# Fitting a minibinder to a hydrogenase expression/formation protein

How can a binder cover nonpolar surface while still satisfying the charges scattered through it? This site on a Burkholderiales hydrogenase expression/formation protein mixes valines, prolines and a tryptophan with acidic residues and a lysine, which are costly to pull out of water without a partner.

Target sequence: MTHFDIDAPPLLAQLVHKHQASWINFDNLKAWLANQHGDHVLLFAGDPIRFPEAVDVAVVLPELQKASASVGRPFGMAVAVPDTAEALAKTFGSQRWPTLMFFRDGDYVTTLSGMHDWTDYLALLAQALATPKGRAPTIGIPLVSSQAPTASCH

Starting binder, 87 residues: SVLRELSDEEVEKVAKEFLKRFFEVYEKYPDDEEKRLKEYKKILKELLSRFITKKSIMRIFRVMILKSGDEVADPLTDLYADFWINN

All structures and binding outcomes here are a computer model's predictions, not measurements. Each design edits the parent sequence, meaning the best binder so far.

## L66M/Y80K/I85F

Problem: Binder L66 touches target P48 and V55. On binder helix 4, Y80 hydrogen-bonds to target D56 and rests on V59, while I85 meets target E63 and W118. What happens when all three change?

Solution: Computed binding goes down sharply, and the model cannot place the binder reliably. No single edit can be blamed.

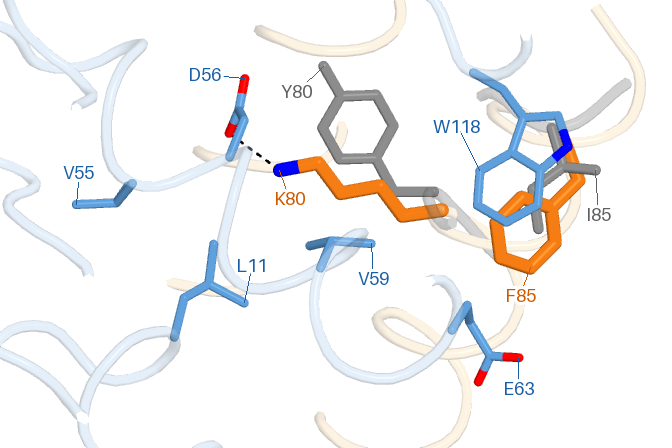
Y80K and I85F near target D56, V59, E63 and W118, with old side chains gray, new ones orange and target residues blue. Throughout, dashed lines are the polar contacts of just the one model drawn; the text goes by what most predictions agree on, which may be fewer bonds.

## T77Q/I85F

Problem: Binder T77 lies against target V59, and binder I85 against target E63 and W118. How do larger side chains fare here?

Solution: This design is predicted to bind worse. Its placement is uncertain, so contacts offer no explanation.

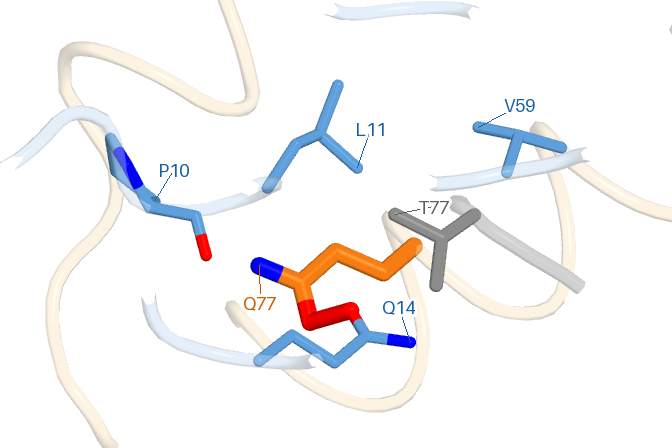
T77Q with target P10, L11, Q14 and V59.

## Y80I

Problem: Binder Y80 touches target D56 and V59. What follows when isoleucine removes its ring and its hydrogen bond to D56?

Solution: Computed binding holds about level, and the parent sequence stays. I80 still contacts target V59, which suggests the hydrogen bond is dispensable or offset by nearby adjustments.

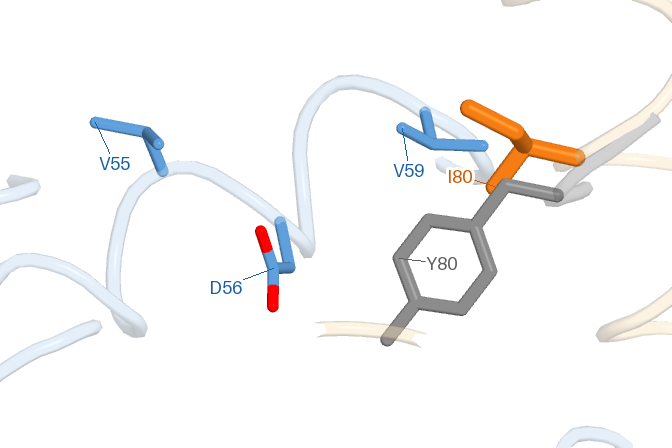
Y80I beside target V55, D56 and V59.

## R62Y/I85Y

Problem: R62, on binder helix 3, lies along target P52 and V55 and forms a salt bridge with D56. Binder I85 touches target E63 and W118. What do two tyrosines do?

Solution: The design is far inferior by the score, with no dependable binding geometry. Tyrosine cannot replace arginine's charge, but either edit could be responsible.

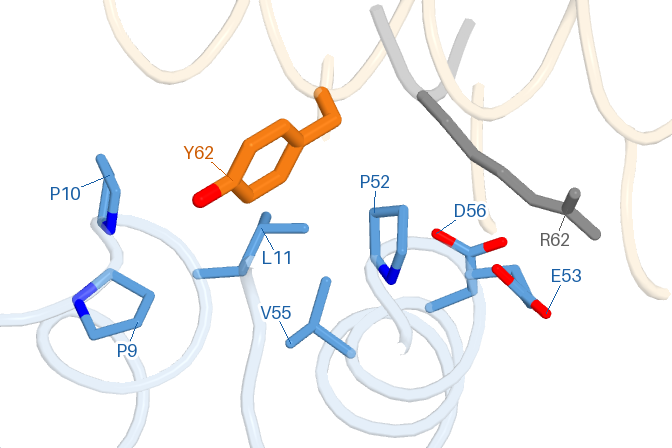
R62Y among target P52, E53, V55 and D56.

## R62F/I65Y

Problem: Binder R62 and I65 both touch target V55, and R62 pairs with target D56. How do aromatic rings compare?

Solution: Computed binding falls steeply, and no trustworthy complex emerges. Lost charge pairing and added bulk are both plausible causes.

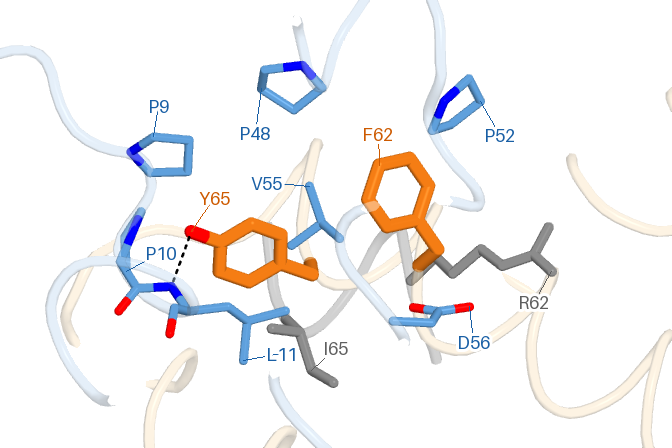
R62F and I65Y near target P10, P52, V55 and D56.

## W84N

Problem: W84, on binder helix 4, spans target D56, V60, M115, W118 and Y121. What does a small polar amide do there?

Solution: The design is predicted to bind worse. The binder shifts, and N84 reaches only target V60, probably leaving this largely nonpolar patch poorly covered.

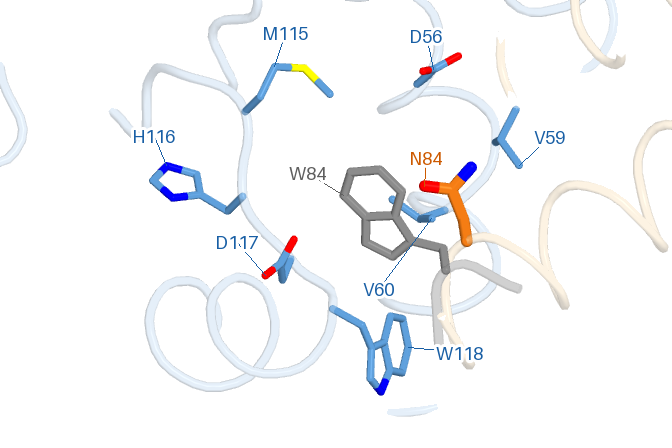
W84N facing target D56, V60, M115 and W118.

## M58V/I85W

Problem: M58, on binder helix 3, touches target M115, while binder I85 meets target E63 and W118. What if the first shrinks and the second grows?

Solution: Computed binding drops a long way, leaving the binder's position unresolved. Every aromatic tried at 85 accompanies a loss, though never as a lone edit.

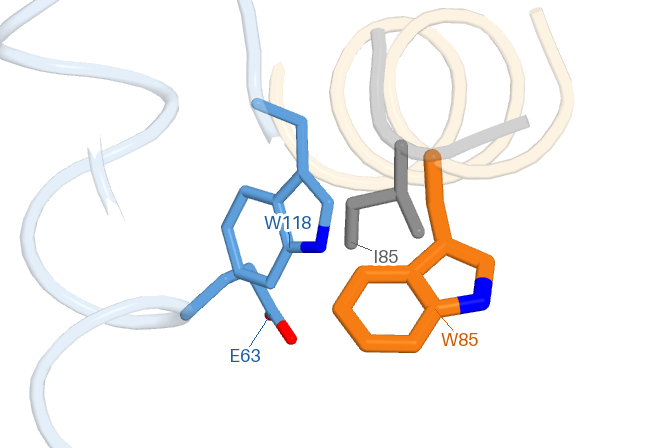
I85W beside target E63 and W118.

## Y80A

Problem: The parent sequence is still the start, with Y80 against target D56 and V59. What happens when only a methyl group remains?

Solution: Computed binding goes up greatly, making this the parent sequence. A80 just grazes target V59, and the binder shifts: its R62 hydrogen-bonds to the backbone of target P52, and its L66 and T77 reach target P10 and Q14, respectively. Alanine may permit a fit that the bulkier tyrosine and isoleucine obstruct.

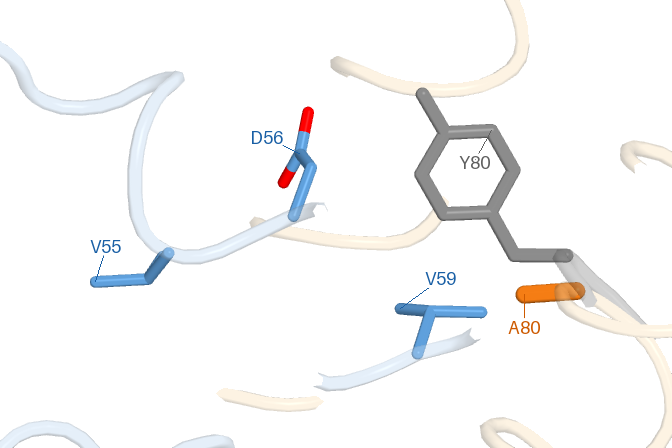
Y80A with target V55, D56 and V59.

## R4I/A80K

Problem: Binder R4, in a loop, has no stable target contact, and binder A80 brushes target V59. How do isoleucine and lysine compare?

Solution: This design is predicted to bind much worse, even though K80 touches target V59 and forms a salt bridge with D56. Fitting a long, charged side chain here may cost more than the pairing repays, but R4I could also contribute.

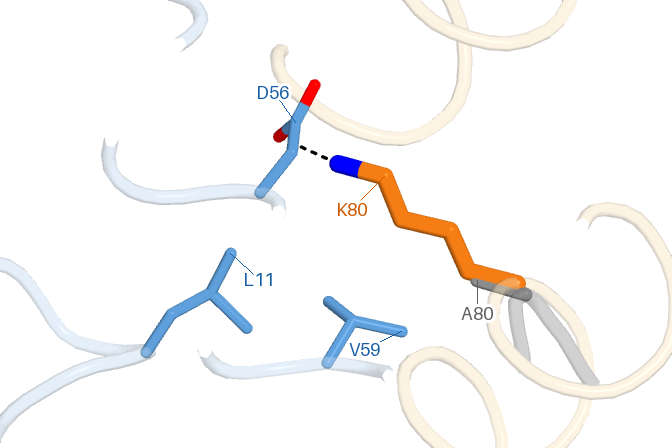
A80K near target L11, D56 and V59.

## L66W/A73I

Problem: Binder L66 touches target P10, and A73, on binder helix 4, has a backbone hydrogen bond with target Q14. What does extra nonpolar bulk do?

Solution: The design is superior by the score, and both edits carry forward. W66 covers target P9, P10 and P48, while I73 also meets P10. Burying these proline rings probably helps, though neither edit is tested alone.

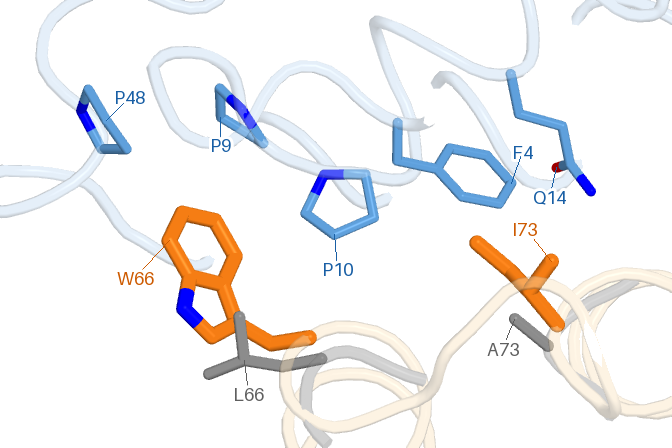
L66W and A73I around target P9, P10, Q14 and P48.

## L37K/D70F/D74E

Problem: Binder L37, in helix 2, and D70, in a loop, make no lasting target contact. Binder D74 hydrogen-bonds to target Q14 and pairs with K18. What comes of editing all three?

Solution: Computed binding is essentially unchanged, so the parent sequence stands. K37 and F70 remain unengaged. E74 keeps the salt bridge to target K18, perhaps explaining the tie, although binder D78 loses its own.

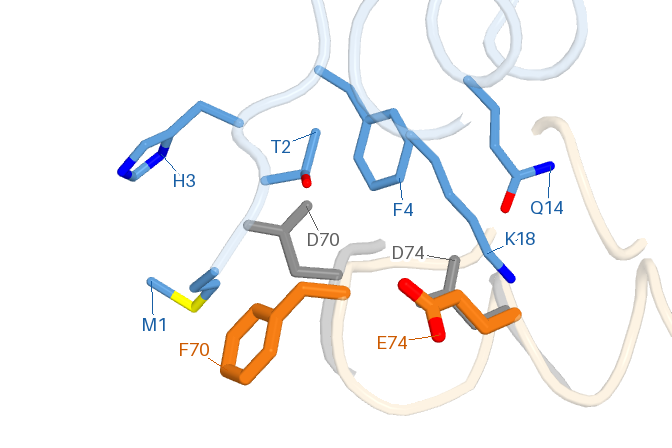
D74E and D70F with target F4, Q14 and K18.

## F51P/W66L/W84L

Problem: Binder loop residue F51 lacks a steady target partner. Binder W66 covers target P9, P10 and P48, while W84 spreads over the target patch around V60, M115 and W118 and hydrogen-bonds to the H116 backbone. What if all three aromatics go?

Solution: Computed binding goes up, and this becomes the parent sequence. L66 touches target P48 and V55, L84 touches target D56, V60 and M115, and binder I65 regains target V55. P51 stays unengaged. Leucine may preserve nonpolar cover at 84 that asparagine cannot, but the gain belongs to the edits jointly.

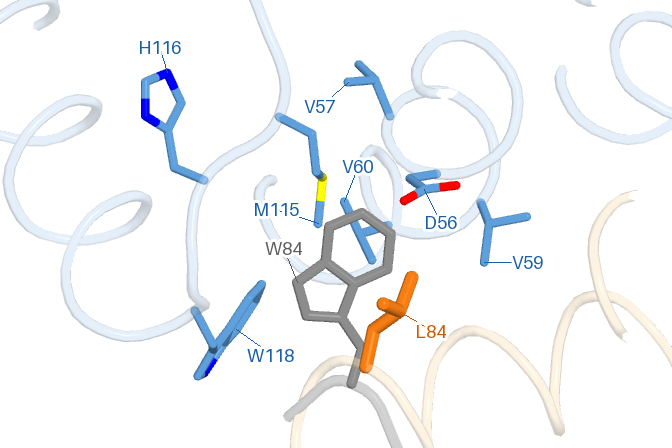
W84L against target D56, V60, M115 and W118.

## L66V/G69L

Problem: Binder L66 rests on target P48 and V55, and binder loop residue G69 skims target P10. What follows from shortening one and enlarging the other?

Solution: The design is predicted to bind far worse. V66 keeps target P48 but loses V55, and L69 finds no steady partner. Valine may be too short, or the loop may need glycine's flexibility.

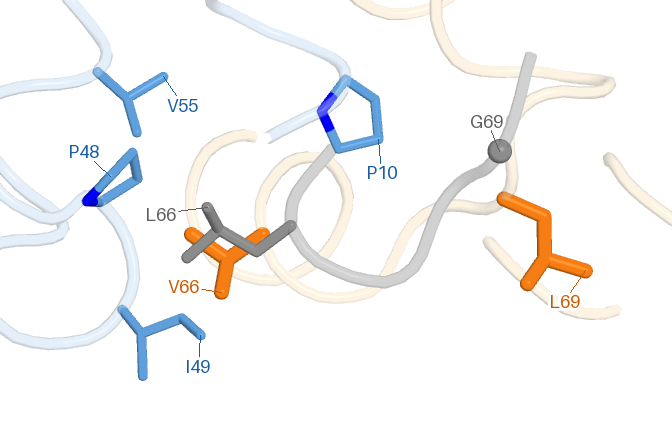
L66V and G69L near target P10, P48 and V55.

## M58N/R62Y/A81W

Problem: Binder M58 and R62 both meet target D56, the latter through a salt bridge, and binder A81 sits against target V59. How does this trio of edits fare?

Solution: By the score it is greatly inferior, and the model settles on no reliable arrangement. Crowding at 81 and lost charge at 62 are possibilities, and M58N may matter too.

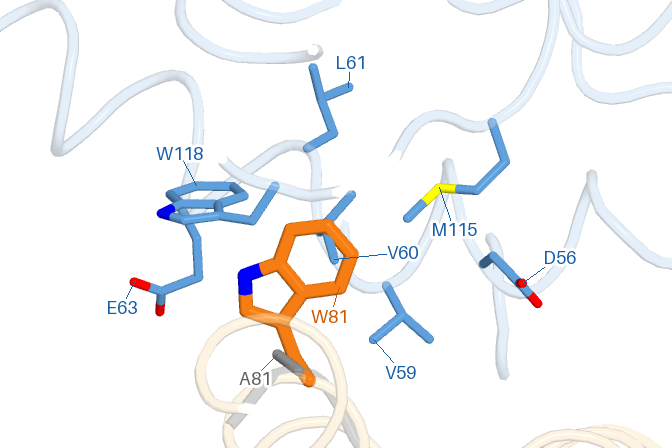
A81W near target V59, V60 and E63, with the variant laid onto the earlier design's pose.

## R62N/S68T/D74E

Problem: Binder R62 pairs with target D56, binder loop residue S68 grazes target P10, and binder D74 contacts target K18. What do these polar replacements do?

Solution: Computed binding goes far down. N62 only skims target P52 and V55, T68 has no stable contact, and E74 still touches target K18. The missing D56 salt bridge is a likely contributor, though it is not isolated.

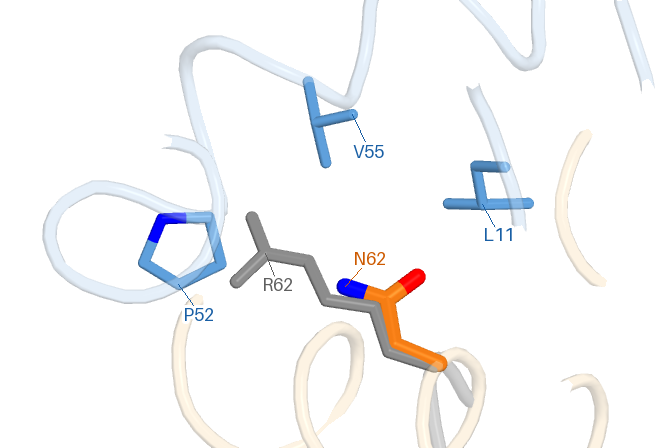
R62N with target L11, P52 and V55, the old binder laid onto the new pose.

## L66E

Problem: Binder L66, on helix 3, contacts target P48 and V55. What happens with glutamate there?

Solution: The design is predicted to bind much worse. E66 touches target P10 instead, and binder I65 loses target V55. A carboxylate is probably ill suited to this nonpolar surface.

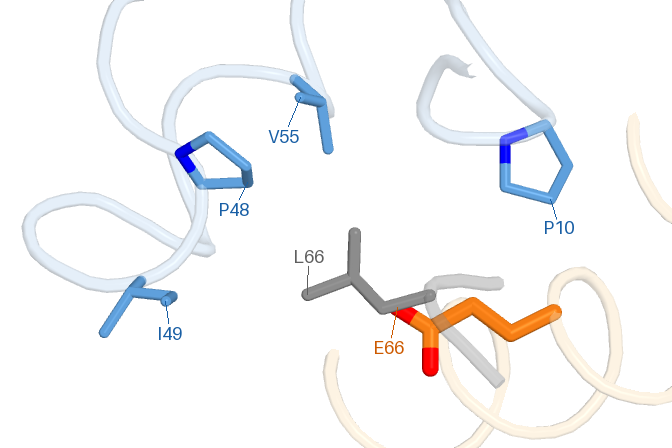
L66E among target P10, P48, I49 and V55.

## What this target wants

The best design comes from the F51P/W66L/W84L step. It differs from the start by F51P/A73I/Y80A/W84L and is predicted to bind far better.

Final sequence: SVLRELSDEEVEKVAKEFLKRFFEVYEKYPDDEEKRLKEYKKILKELLSRPITKKSIMRIFRVMILKSGDEVIDPLTDLAADFLINN

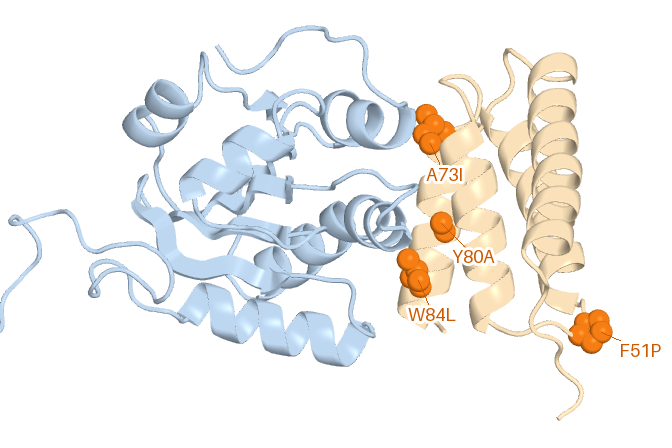
The final complex, with the target pale blue, the binder pale orange and side chains that differ from the start as orange spheres.

Binder helices 3 and 4 carry the modelled interface. The predictions favor nonpolar side chains over the target's nonpolar patches: binder I65 and L66 around target L11, P48 and V55, binder I73 on target P10, and binder L84 and I85 by target V60, M115 and W118. They also favor a very small residue at binder position 80, with neighboring T77 and A81 covering target V59. Complementary charges complete the fit, binder R62 pairing with target D56, and binder D74 and D78 lying beside target K18.

The clearest things to avoid are glutamate at binder position 66 and asparagine at 84. Replacing R62, placing lysine at 80 and adding aromatics at 85 also accompany lower computed binding, though only combined edits support those warnings.